Designing a minibinder against an immunity protein 63 domain

The surface our binder covers is mostly helical, with a short stretch of strand and a loop alongside, and it mixes acidic side chains with aromatic and aliphatic ones. It belongs to an Immunity protein 63 domain-containing protein from Streptomycetaceae, of which the sequence shown may be a single domain.

Target: MALEVSPELREILREPFGGGEGNPGFSFREIEFIIADRKLLLVGVAKISYQGSDETWRIPLSFEEEDYRAALASSPRPALEWFAMVVRENVIEWWHTRRLEPNMPFPARRLA

Starting binder, 63 residues: SRVERFKALIEFGVNHGFSVEMIRHQYRFFLRQKKNQGVELSEEELRKIKEILDEAISLAEAR

Every structure here is a model, and every verdict on binding is computed from such models rather than measured. Each step mutates the binder and compares the variant with the parent sequence, meaning the best design so far. We begin with a design that the modelling cannot place on the target with confidence.

Step 1. Say we engineer Ala8Leu into the binder's first helix, where the alanine has no reliable contacts to go by. Gain, loss, or no real change in predicted binding? Result: Loss. The variant has no dependable position on the target either. Leucine adds hydrophobic bulk and may be too large here, but no contacts are available to test that idea.

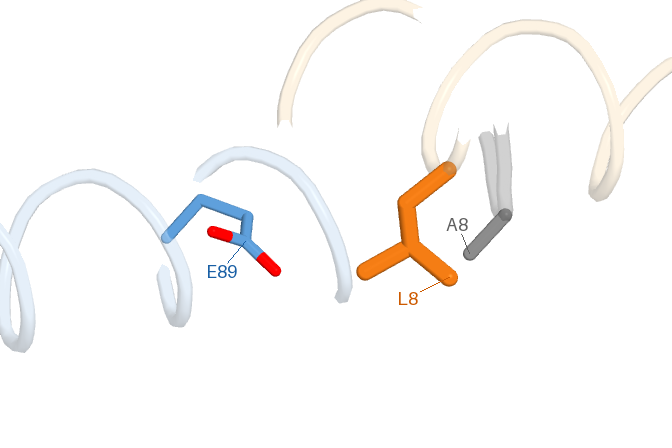
Ala8Leu near target Glu89, with the old side chain in gray, the new one in orange and target residues in blue. Throughout, dashed lines are the polar contacts of just the one model drawn; only those that persist from model to model count as bonds in the text.

Step 2. Val39 lies in a binder loop, its partners still unknown. Claim: the Val39Ala variant is a better predicted binder than the parent sequence. Agree or disagree? Result: Disagree; it is probably worse, though the call is uncertain. Alanine removes two methyl groups, but with the placement still unresolved we cannot say what they were doing.

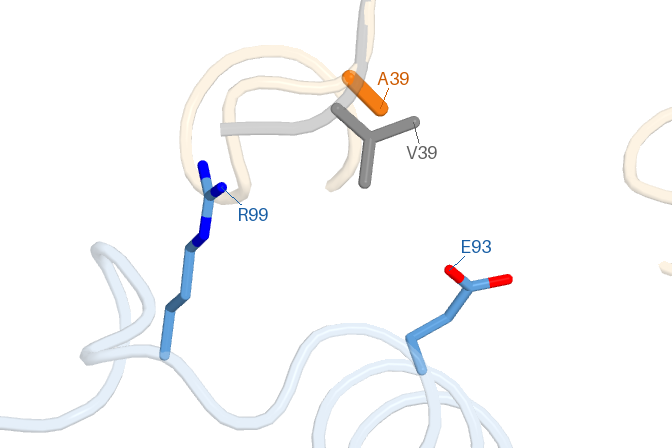
Val39Ala with target Glu93 and Arg99.

Step 3. Arg2 sits at the start of the first helix, with no established contacts. Does Arg2Lys impair predicted binding? Result: Yes, binding is predicted to suffer. Again no clear binding mode emerges. Both residues are positive, so the difference may lie in arginine's longer reach or its broader hydrogen-bonding group.

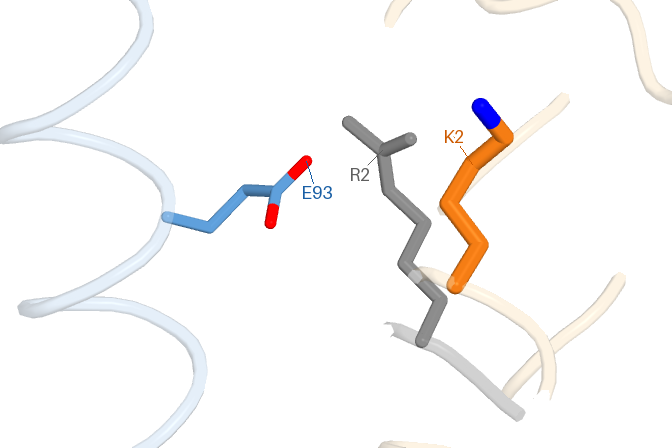
Arg2Lys with target Glu93.

Step 4. Phe12 is also in the first helix, and likewise has no partners we can trust. Is the Phe12Ser variant worse at binding, in the model, than the parent sequence? Result: Yes, worse. The binder's position remains uncertain. Replacing an aromatic ring with a small hydroxyl group removes much nonpolar surface, which could matter to the fold or to an interface.

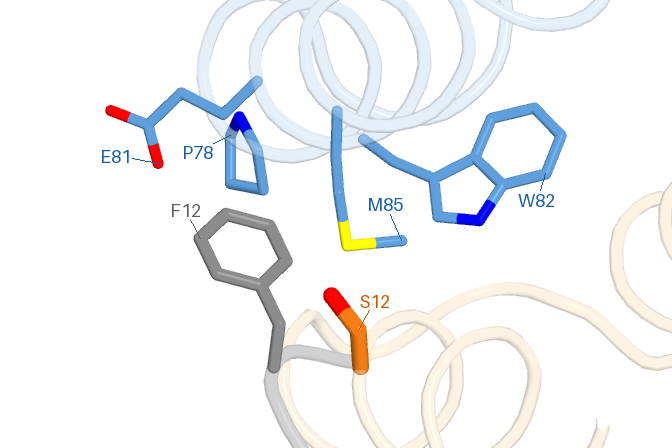
Phe12Ser with target Pro78, Glu81, Trp82 and Met85.

Step 5. Leu59 lies in the third helix, with no contacts we can assign. What is the predicted binding consequence of Leu59Lys? Result: Improvement, and a large one. The binder now settles into a credible position, yet Lys59 makes no lasting contact with the target, so contacts do not explain the gain. Perhaps lysine suits this part of the helix better, or its charge complements an acidic target from a distance. Leu59Lys is carried forward into the parent sequence.

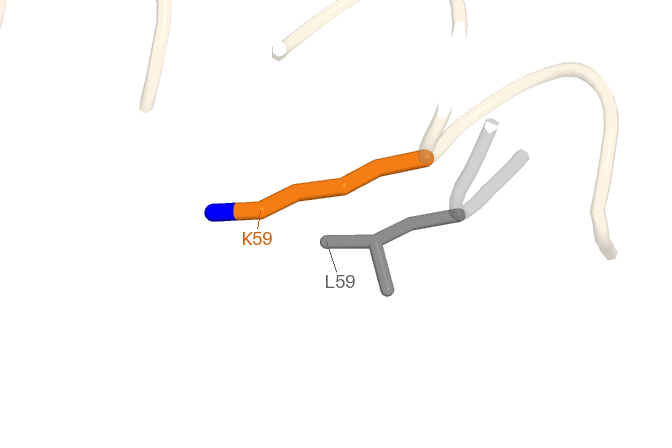
Leu59Lys, with no target residue near enough to be drawn.

Step 6. Arg32, in the second helix, lies against target Glu64, Glu66 and Asp67 and forms salt bridges with the last two. Suppose we introduce Arg32Leu. Gain, loss, or no real change in predicted binding? Result: A large loss. Leucine finds no stable partner and the binder shifts, separating its Arg5, Leu9 and Phe29 from target Ile92, Glu89 and Phe83, respectively. Leucine cannot pair with carboxylates, and those pairings likely help hold the whole binder in register.

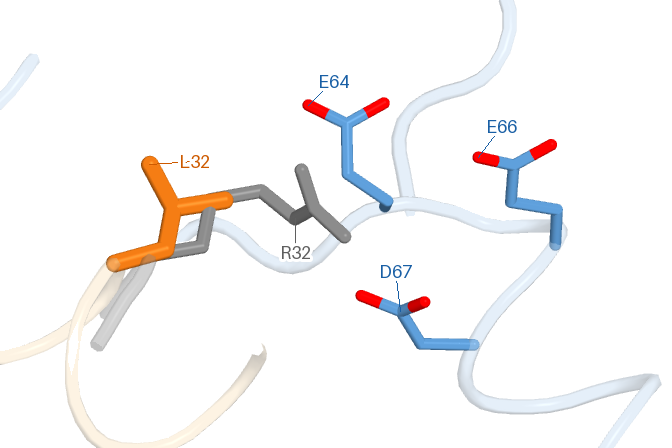
Arg32Leu with target Glu64, Glu66 and Asp67.

Step 7. Gln33, next along that helix, hydrogen-bonds to the backbone of target Ser62 and to Asn90, while resting against Phe63 and Asn90. Claim: Gln33Phe improves predicted binding. Agree or disagree? Result: Disagree; it is predicted to bind far worse. The model can no longer place the binder reliably. A phenyl ring can make neither hydrogen bond, and it probably crowds a spot that suits a slender amide.

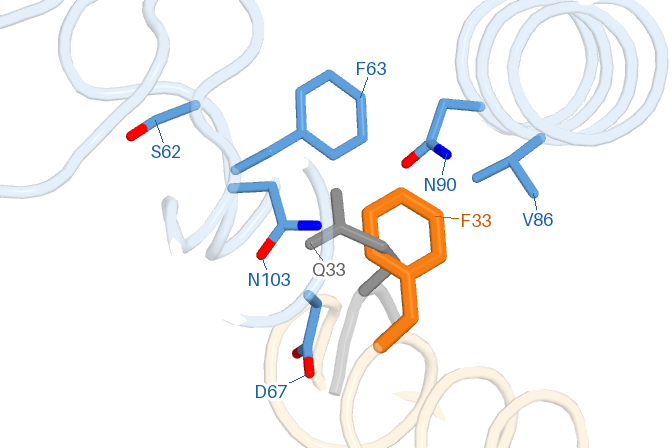
Gln33Phe with target Ser62, Phe63, Asp67, Val86, Asn90 and Asn103.

Step 8. His25, in the second helix, only grazes target Glu66, Asp67 and Ala70. Does His25Thr impair modelled binding? Result: Yes, severely. Threonine keeps just a faint contact with Ala70. The lost contacts seem too light to explain so much, though the shorter side chain may miss polar interactions with the acidic pair, and its beta branch is less comfortable in a helix.

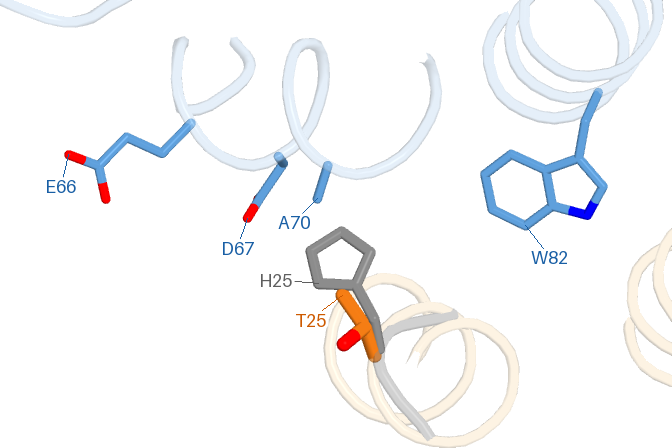
His25Thr with target Glu66, Asp67, Ala70 and Trp82.

Step 9. Glu4, in the first helix, has no persistent contact with the target. Is the Glu4Arg variant predicted to bind worse than the parent sequence? Result: Yes, far worse. Arg4 forms a salt bridge with target Glu21, outside the main site, and binder Gln37 gains a hydrogen bond to target Asn90. But binder Leu9 and Phe30 come away from target Glu89, and binder Gln33 stops packing against target Asn90. The new attraction may pull the binder out of its better fit.

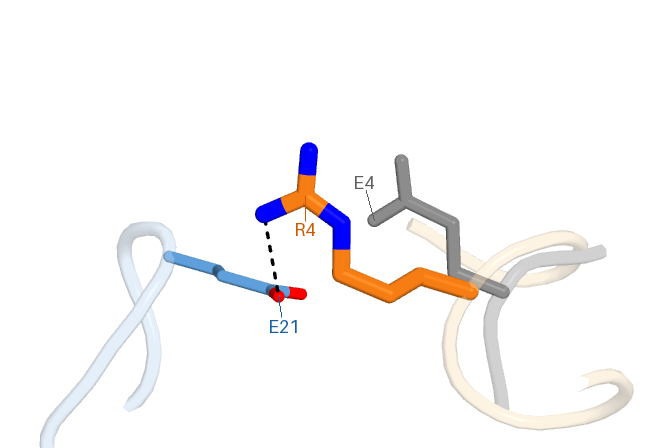
Glu4Arg with target Glu21.

Step 10. Phe29, in the second helix, nestles among target Phe63, Asp67, Trp82, Phe83 and Val86. Which verdict describes the predicted effect of Phe29Trp on binding? Result: Decline, and a steep one. Tryptophan keeps only Val86 from that set and adds Glu89. Binder Leu9 trades target Met85, Val86 and Glu89 for Trp82, while binder His25 presses against target Glu66. The larger ring apparently does not fit the pocket and forces the interface to rearrange.

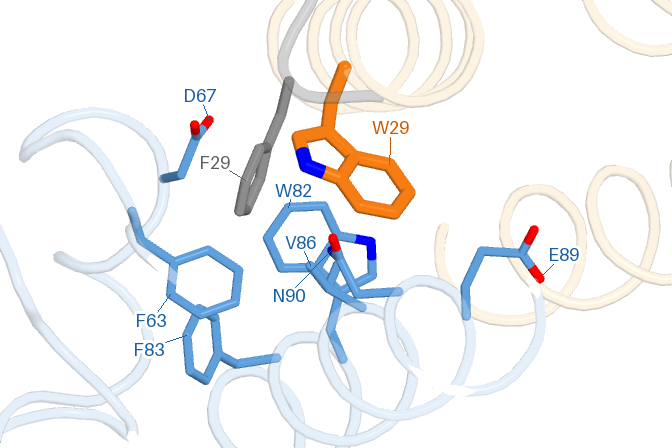
Phe29Trp with target Phe63, Asp67, Trp82, Phe83, Val86, Glu89 and Asn90.

Step 11. Arg5, in the first helix, leans on target Glu89 and Ile92 and makes salt bridges to Glu89 and Glu93. Say we make Arg5Lys. Does the model give a gain, a loss, or no real change in binding? Result: A large loss. The variant has no trustworthy placement, although the charge is unchanged. Arginine's flat guanidinium group can engage two carboxylates while also packing, a combination that lysine probably cannot reproduce here.

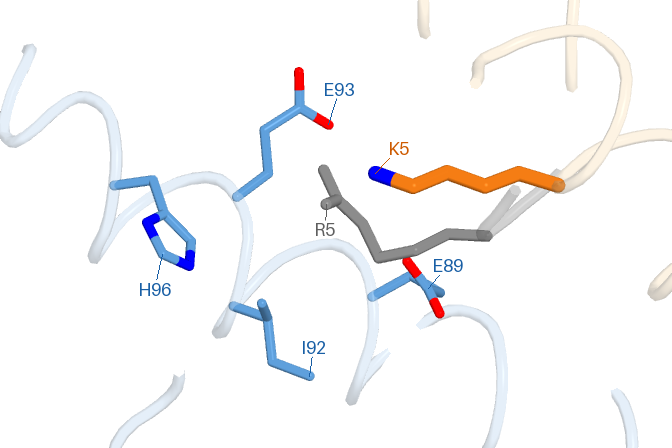
Arg5Lys with target Glu89, Ile92, Glu93 and His96.

Step 12. Return to Arg32, which lies along target Glu64 and pairs with Glu66 and Asp67. Claim: Arg32Lys makes a better predicted binder than the parent sequence. Agree or disagree? Result: Disagree; it is predicted to bind worse. Lysine preserves both salt bridges but not the packing, and binder Gln33 no longer rests against target Asn90. The penalty is milder than with leucine, which suggests that charge does part of the job and arginine's shape does the rest.

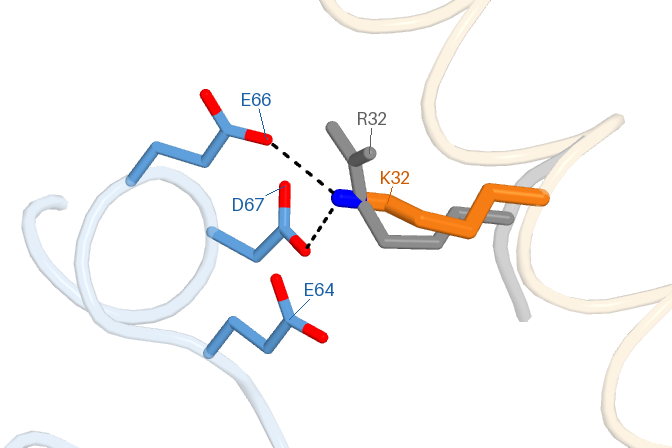
Arg32Lys with target Glu64, Glu66 and Asp67.

Step 13. In the current parent sequence, Ala8 just brushes target Met85. Does Ala8Val impair predicted binding? Result: Yes, greatly. The modelling loses its hold on where the binder sits. Leucine was also unfavorable here, in the starting design, so the simplest inference is that this position has little room for anything beyond a methyl group.

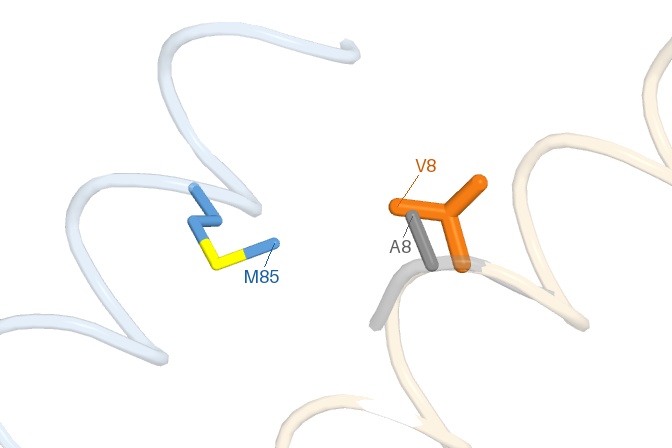
Ala8Val with target Met85.

Step 14. Arg2 now forms a salt bridge with target Glu93. Is Arg2Tyr worse at binding than the parent sequence, according to the model? Result: Yes, far worse. No convincing arrangement of the complex remains. Tyrosine gives up the positive charge, but lysine kept it and also fell short, so the position seems to need arginine's geometry as well.

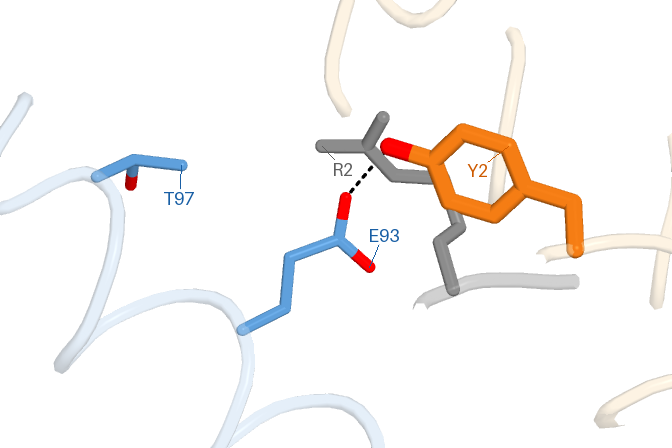
Arg2Tyr with target Glu93 and Thr97.

Step 15. Lys34, in the second helix, makes salt bridges with target Glu89 and Glu93 and lies against the latter. Give a verdict on the predicted binding consequence of Lys34Glu. Result: Decline, by a wide margin. The binder can no longer be positioned with confidence. Reversing the charge sets a carboxylate beside two others, most likely turning attraction into repulsion.

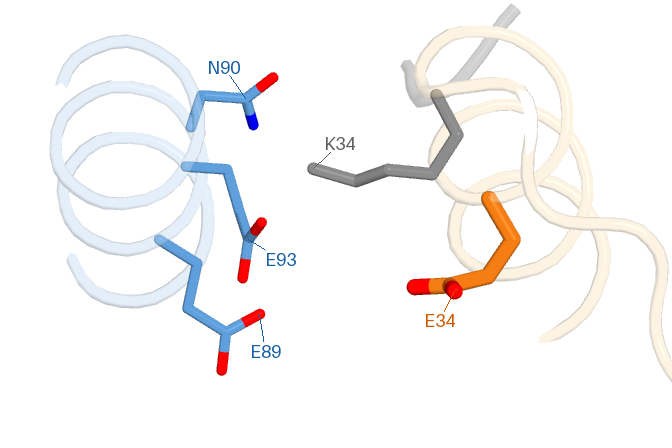
Lys34Glu with target Glu89, Asn90 and Glu93.

Step 16. Gln33, recall, links the backbone of target Ser62 to Asn90 by hydrogen bonds and sits against Phe63. What if we engineer Gln33Lys: gain, loss, or no real change in predicted binding? Result: A large loss. As with phenylalanine, the placement becomes unreliable. Lysine can donate hydrogen bonds but cannot accept them, and both substitutions point to a site that needs the size and dual character of a neutral amide.

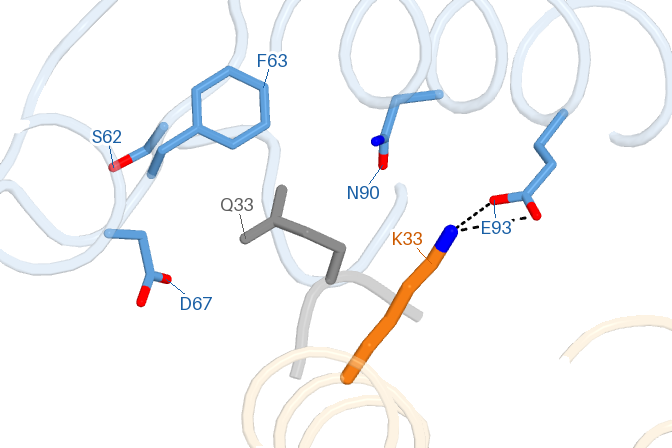
Gln33Lys with target Ser62, Phe63, Asp67, Asn90 and Glu93.

Step 17. Met22, in the second helix, rests on target Ala70 and Trp82. Claim: the Met22Lys variant is a better predicted binder than the parent sequence. Agree or disagree? Result: Agree, it is predicted to bind better. Lysine holds no regular contact with the target, so the methionine's packing was apparently dispensable. The residue's own contacts do not account for the gain, though extra positive charge near an acidic surface may help. Met22Lys joins Leu59Lys in the parent sequence.

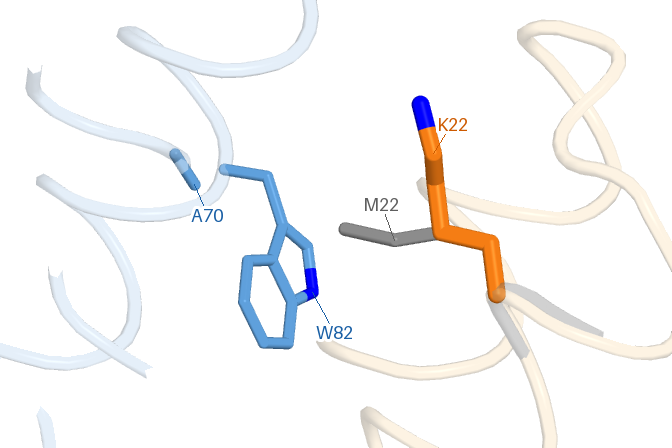
Met22Lys with target Ala70 and Trp82.

Step 18. Phe29 still sits among target Phe63, Asp67, Trp82, Phe83 and Val86. Does Phe29Ala impair predicted binding? Result: Yes, drastically. The variant has no well-defined position on the target. Alanine presumably leaves the pocket empty where tryptophan overfilled it, so the two results together suggest a close fit to phenylalanine.

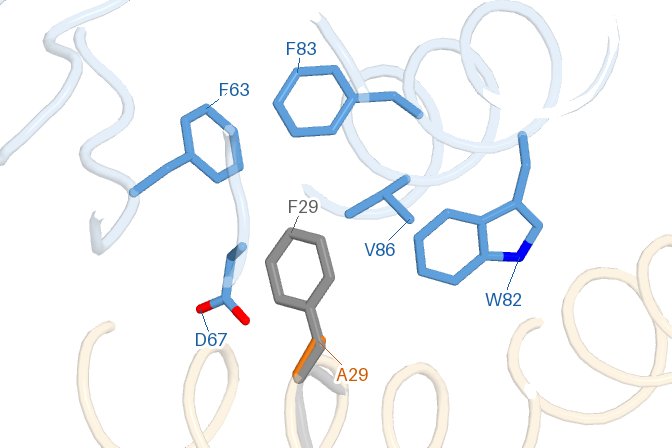
Phe29Ala, laid onto the parent sequence's pose, with target Phe63, Asp67, Trp82, Phe83 and Val86.

The best design overall is the one from step 17, carrying Leu59Lys and Met22Lys. It is predicted to bind far better than the start, and its interface is modelled with confidence.

Final binder: SRVERFKALIEFGVNHGFSVEKIRHQYRFFLRQKKNQGVELSEEELRKIKEILDEAISKAEAR

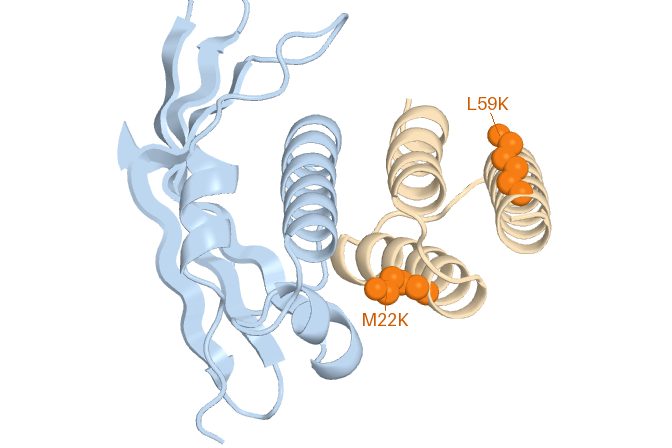
The whole final complex, with the target in pale blue, the binder in pale orange and the side chains that differ from the start as orange spheres.

So what does this target want from a binder? The predictions favor a closely fitted hydrophobic center. Binder Phe29 occupies the pocket around target Phe63, Trp82, Phe83 and Val86, where both a larger and a smaller residue fare badly. Binder Phe12 covers target Pro78, Glu81, Trp82 and Met85, which may explain the cost of serine there. Binder Leu9 and Phe18 extend this packing, although neither was mutated, and binder position 8 does best kept small, as alanine.

Around that center, the predictions favor positive side chains facing two acidic patches. Binder Arg32 pairs with target Glu66 and Asp67, which binder His25 also reaches by hydrogen bonds in the final model. Binder Arg5 and Lys34 pair with target Glu89 and Glu93, and binder Arg2 with target Glu93. Between the patches, binder position 33 calls for glutamine, to link target Ser62 and Asn90.

The predictions argue against swapping these arginines even for lysine, against removing or reversing the paired charges, and against an arginine at binder position 4, whose new salt bridge comes with lost packing elsewhere. They favor keeping the contact residues as they are, with lysine at binder positions 22 and 59, where it appears to help without steadily touching the target.